# Substitutions in a nanobody designed against a Bifidobacterium endonuclease

The target is an endonuclease from Bifidobacterium, possibly one domain of it.

Target sequence: MLDRNWRSRYGELDVVALSPERTVLFVEVKTRRGIRYGVPQEAVTARKQANLRRAGVQWLLAAEHRLSHNGIRFDVISIVVPAGGKPVVRHIREAF

Starting nanobody (numbered sequentially, like the target): EVQLVESGGGLVQAGGSLRLSCVASGIGAGIDDMAWYRQPPGNERDWVATIYKTETRYADSVKGRFTVSRDNAKNTLYLQMNSLEPEDTATYYCWDLMRKIWGQGTLVTVSS

A model of the two together, with the target as the first chain:
Amino acid sequence: MLDRNWRSRYGELDVVALSPERTVLFVEVKTRRGIRYGVPQEAVTARKQANLRRAGVQWLLAAEHRLSHNGIRFDVISIVVPAGGKPVVRHIREAF
Amino acid sequence: EVQLVESGGGLVQAGGSLRLSCVASGIGAGIDDMAWYRQPPGNERDWVATIYKTETRYADSVKGRFTVSRDNAKNTLYLQMNSLEPEDTATYYCWDLMRKIWGQGTLVTVSS
């Protein structure tokens, strides 16, 4: 994991990581708690997608982030924590 | 709809210079948020430089030798490469960070 809760003027990057394939991952983490029937996972809005892409560019421009890498990718991790149950985690690669 | 086309690659002797071009075309094409990557023969693609508006960052291996610039009237991104070394031999790609579009690449070969 390269960074966590990294802030820019365009928003906050929840997680920045480097994959084993040397791709820089910008990961949006969404957590829902409790039991709710029929509630679908909310998609990242187009406005938030654009802001997260701009924040990713700002992360790459920061002087301390001149690492070797082969590209970037934006992912979503969805975490549902039911009452009395184990968390359910989905990793949506290249979500946007 | 948007296309990126790199050009300017070729054979050059070590110590020489080349300028690469990346032309953006198509509806809504722009060059505000761009990067250069390169893929040496038989190796993985690697980051070279990023430009956002007037801010630039360079990989340590090229800093001081390569300069990114752009001409907004021509929708063209440039990579000026000076003091070229055999290690700079690669296919060079431009990348539109916001649209996630790669160009086709242009080959640079640096002979010793």

All structures and binding outcomes here are computed predictions, not measurements.

## 1. Y52M/R57L/L97S

In the binder's CDR2, Y52 hydrogen-bonds to target Y10 and lies against Y10, V57 and L61, while binder R57 contacts target L61 and bonds to its backbone. L97, in CDR3, touches target V57.

Predicted binding is reduced, and the starting design remains the current lead. The variant has no reliable placement on the target. Losing polar and hydrophobic contacts together may be responsible, but no single substitution can be blamed.

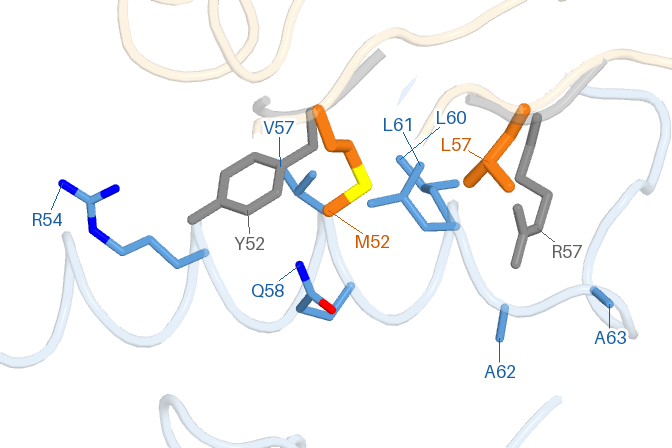
Y52M and R57L laid onto the starting pose near target V57, L60 and L61, with old side chains gray, new ones orange and target residues blue. Dashes in these pictures mark polar contacts in a single prediction; the text follows the consensus of the predictions, so the two can differ.

## 2. L97F

Binder L97, which touches only target V57, is now changed alone.

Predicted binding is improved, and F97 is carried forward. The ring reaches target V57, L60 and I72, probably filling this hydrophobic patch better than leucine. Binder M98 also gains contact with target A50, although binder K100 loses a hydrogen bond to the backbone of target F96.

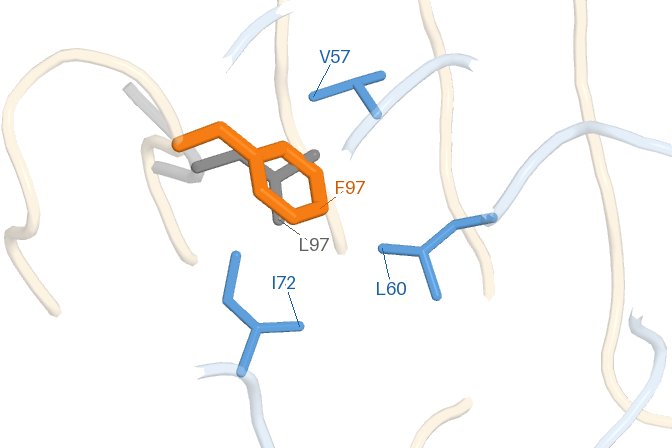
L97F with target V57, L60 and I72.

## 3. R99K

Binder R99, in CDR3, has no lasting contact with the target.

The swap leaves predicted binding essentially unchanged, so R99 stays. Lysine keeps the charge and likewise does not engage the target.

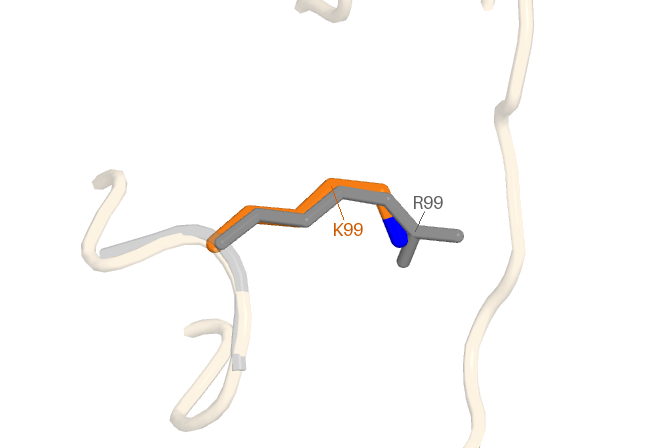
R99K, with no target residue close enough to draw.

## 4. E55R/R57N/F97L

Binder E55, in CDR2, rests on target L61. Binder R57 bonds to the L61 backbone and touches target L61, A63 and R66, bringing two positive charges together. F97 covers the hydrophobic patch.

With predicted binding improved, this variant becomes the current lead. R55 hydrogen-bonds to target Q58, and N57 to the backbone of target L60, A62 and H65. L97 gives up target L60 but forms a backbone hydrogen bond with target R53. A short, neutral amide plausibly suits the exposed backbone and relieves repulsion from R66, though this variant cannot separate the three effects.

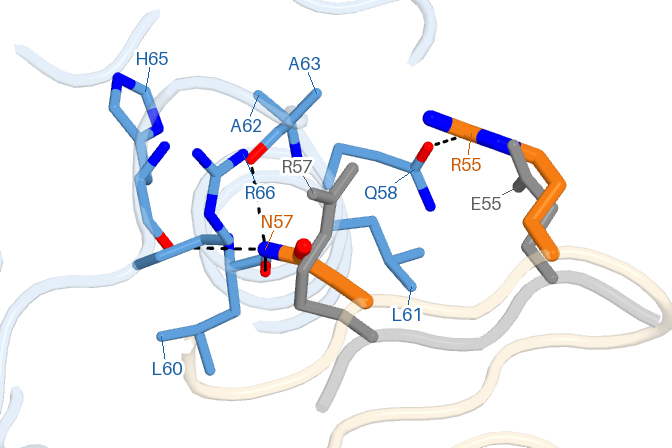
R57N and E55R with target Q58, L60, L61, A62, H65 and R66.

## 5. I51S/N57L/L97V

Binder I51, in CDR2, only grazes target L61. N57 makes its backbone bonds, and L97 touches target V57 and I72.

Predicted binding is about unchanged, and none of the three is kept. S51 has no stable contact, and V97 keeps only target V57. Binder L57 trades hydrogen bonds for packing against target L61, A63 and R66. Binder D32 and D33 gain salt bridges to target R54, which may offset the losses. The asparagine's bonds therefore seem replaceable, at least in this combination.

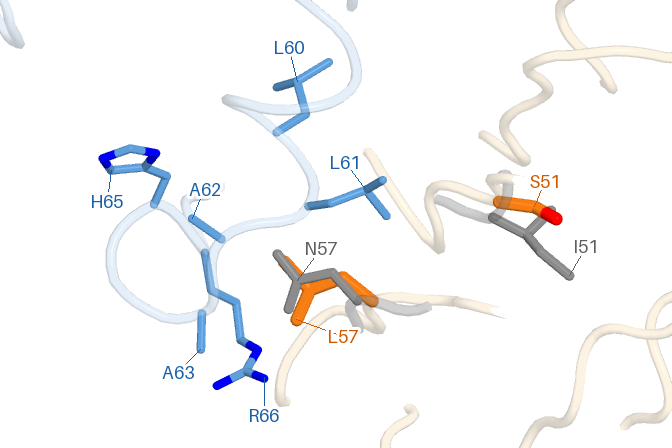
N57L and I51S with target L60, L61, A62, A63 and R66.

## 6. R55E

Binder R55 hydrogen-bonds to target Q58 and leans on L61.

Reversing its charge leaves predicted binding much the same, and R55 is retained. E55 still touches target L61 and pairs with target R9, while binder D33 pairs with target R54. Either charge finds a partner here, so E55R probably contributed little in variant 4.

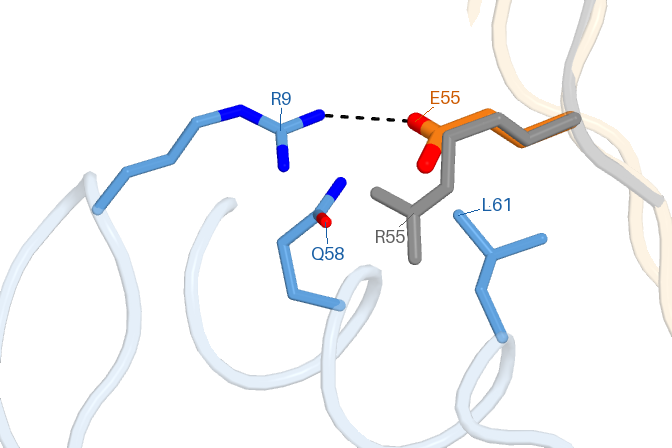
R55E with target R9, Q58 and L61.

## 7. I51R/N57Y/M98F

Binder I51 sits at the edge of target L61, and N57 bonds to the neighboring backbone. M98, in CDR3, lies across target A50, R53 and R54.

Predicted binding is greatly reduced, so the current lead stands. R51 finds no regular partner, Y57 retains only packing with target L61, and F98 loses target A50. The hydrogen bonds from binder Y52 and R55 also disappear. The bulkier side chains may disturb the fit, but their individual shares are unknown.

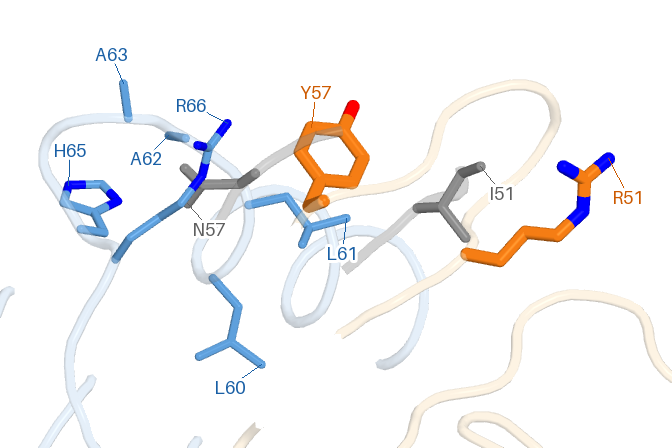
N57Y and I51R with target L60, L61, A62, H65 and R66.

## 8. T50D

Binder T50, in CDR2, sits against target L60 and L61.

This one change greatly reduces predicted binding and is discarded. The model cannot settle on a bound arrangement. Aspartate would put a charge against two leucines, probably shedding water without gaining a partner.

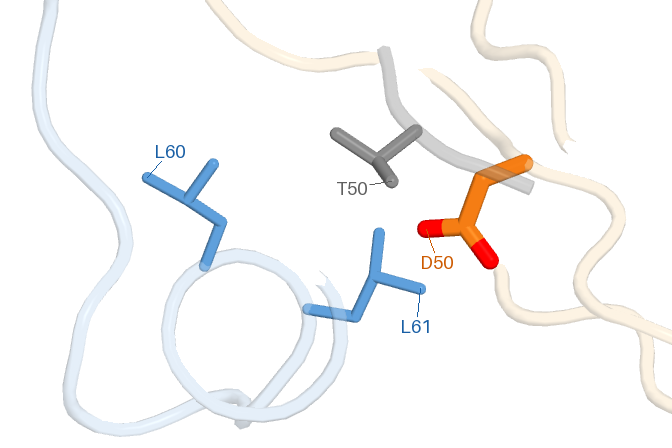
T50D with target L60 and L61.

## 9. I51G

Binder I51, with its marginal contact to target L61, loses its side chain.

Predicted binding is roughly unchanged, and I51 stays. Nearby contacts shuffle: binder D33 engages target R54 and V57, binder Y52 shifts from V57 to R54, and L97 loses its backbone bond. The isoleucine side chain appears to add little to the interface.

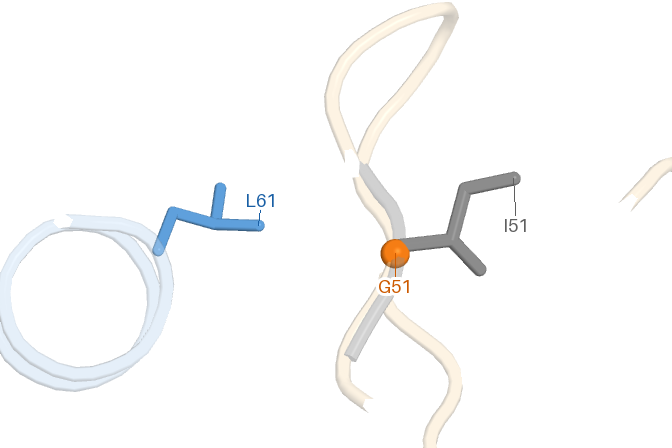
I51G with target L61.

## 10. Y52E/N57R/L97I

Binder Y52 bonds to target Y10 and touches V57 and L61. N57 holds the target backbone, and L97 contacts target V57 and I72.

Together the substitutions reduce predicted binding, and they are dropped. E52 pairs with target R9 but loses Y10 and V57. Binder R57 bonds only to the target L61 backbone and again sits near the positive R66, while I97 loses target I72. New salt bridges from binder D32 and D33 to target R54 apparently cannot cover these losses.

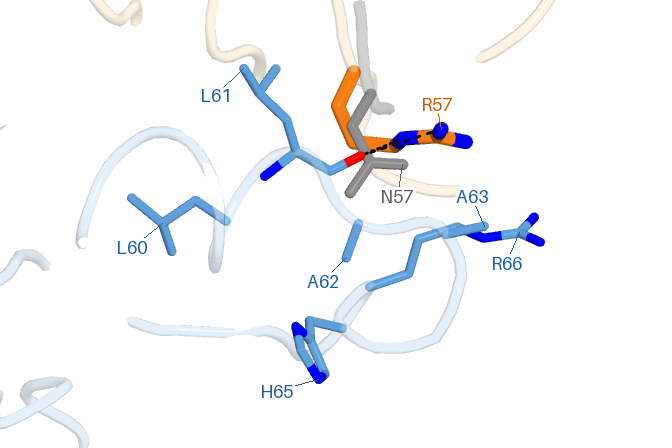
N57R with target L60, L61, A62, A63, H65 and R66.

## 11. L97F

Binder L97 touches target V57 and I72 and makes a backbone bond with R53. Phenylalanine is now tested alongside R55 and N57.

Predicted binding is improved, giving a new current lead. F97 adds target L60, although the R53 bond and binder T50's contact with L60 are lost. The same substitution has now helped in two backgrounds, supporting the idea that the patch favors a large ring. Variant 4 probably gained despite F97L.

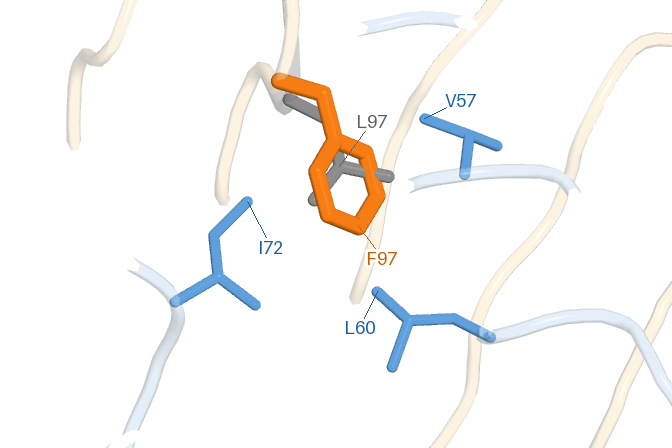
L97F with target V57, L60 and I72.

## 12. R99K

Binder R99 still has no persistent target contact in the current lead.

Once more predicted binding is effectively unchanged, and R99 remains. K99 does not engage the target either, and contact with target V57 passes from binder Y52 to D33 with no evident consequence.

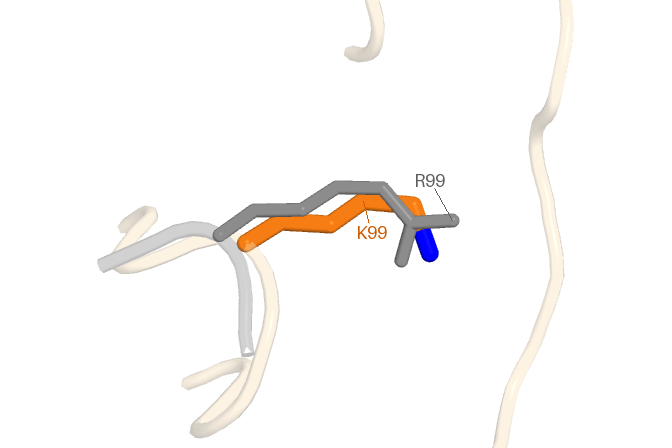
R99K, with no target residue within drawing range.

## 13. N57R

Binder N57 bonds to the backbone of target L60, A62 and H65 and touches L61 and R66.

Restoring arginine alone greatly reduces predicted binding, so N57 is kept. R57 bonds only to the target L61 backbone, and binder D60 loses its salt bridge with target R66. Since leucine was tolerated in variant 5, missing hydrogen bonds are unlikely to be the whole explanation. A long, positive side chain may also disturb R66. This points to R57N as the main gain in variant 4.

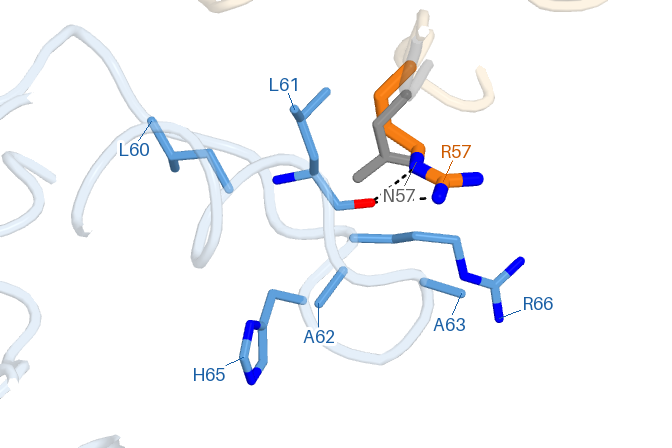
N57R with target L60, L61, A62, A63, H65 and R66.

## 14. D33Y/F97L/K100E

Binder D33, in CDR1, only brushes target R54 and V57, and F97 fills the hydrophobic patch. K100, in CDR3, lies against target F96 and R53, despite sharing the arginine's charge.

Predicted binding is greatly reduced, and the current lead is retained. No dependable bound structure emerges. F97L is already expected to cost something, but the other two effects cannot be separated here.

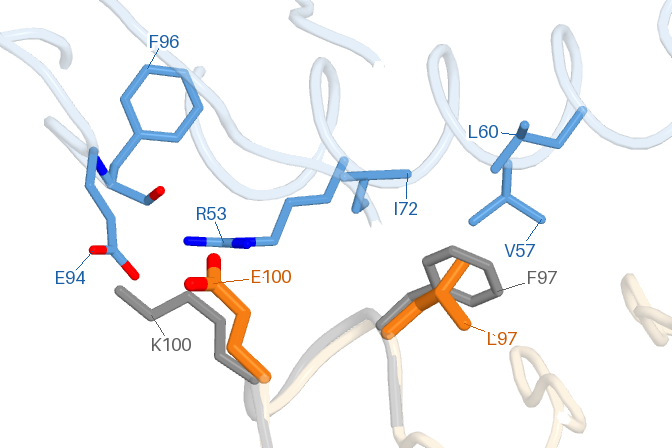
K100E and F97L laid onto the current lead's pose, with target R53, V57, L60, I72, E94 and F96.

## 15. D33Y/T54S/F97L

The substitutions at binder D33, beside target R54, and F97, on the patch, are repeated. They are joined by one at T54, a CDR2 residue without lasting target contact.

Here predicted binding is reduced, and the variant is set aside. Y33 bonds to target R54 and touches V57, S54 remains unengaged, and L97 loses target L60. F97L could account for the decline. The milder result than in variant 14 casts suspicion on K100E.

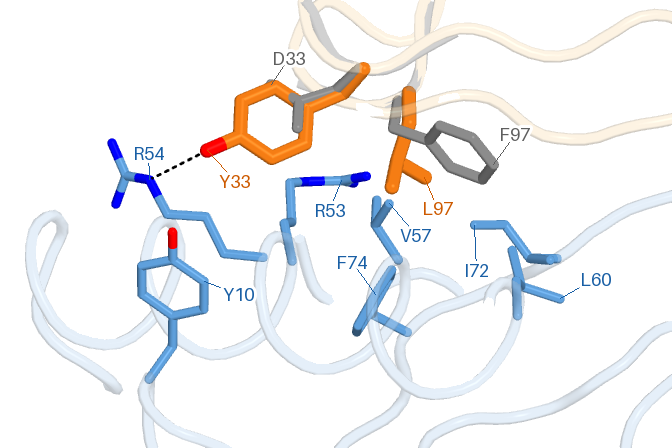
F97L and D33Y with target R54, V57, L60 and I72.

## 16. K100D

Binder K100, lying against target R53 and F96, is changed alone.

Predicted binding is greatly reduced, and K100 stays. The variant cannot be placed with confidence, although an acid might seem a good partner for target R53. Target E94, which paired with K100 in the starting design, may repel an acid, and aspartate lacks lysine's long chain for packing. Repulsion would also fit variant 14.

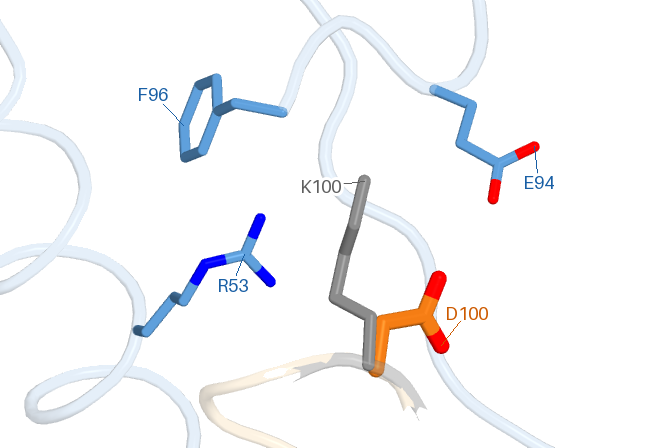
K100D laid onto the current lead's pose, with target R53, E94 and F96.

## What the predictions favor

The best design is variant 11, carrying E55R/R57N/L97F. Its predicted binding is greatly improved over the start, and its interface is modelled with confidence.

Final sequence: EVQLVESGGGLVQAGGSLRLSCVASGIGAGIDDMAWYRQPPGNERDWVATIYKTRTNYADSVKGRFTVSRDNAKNTLYLQMNSLEPEDTATYYCWDFMRKIWGQGTLVTVSS

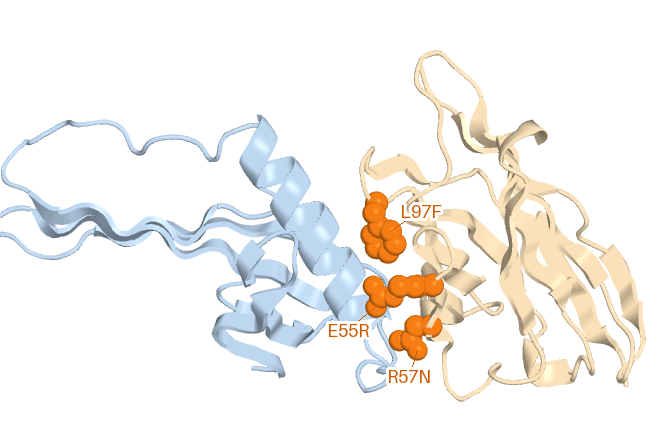
The final complex, with the target pale blue, the binder pale orange and side chains that differ from the start as orange spheres.

The predictions favor a large aromatic at binder position 97, covering target V57, L60 and I72. At binder 57 they favor asparagine, bonding to the backbone of target L60, A62 and H65, though leucine is tolerated in one combination. They also support keeping threonine at binder 50, against target L61, and lysine at binder 100, against target R53 and F96.

Binder Y52 and M98 contact the target helix and, for Y52, target Y10, but neither was changed alone. The binder's framework residues Y37, E44, R45, D46, W47 and D60 engage target R22 and the loop from R66 to G71, and were never varied. Binder 51 accepts small residues, 55 either charge, and 99 lysine or arginine.

The predictions argue against arginine at binder 57, acids at 50 or 100, and trading F97 for leucine. Although this target surface is rich in arginine, adding negative charge brings no predicted gain in any variant tried.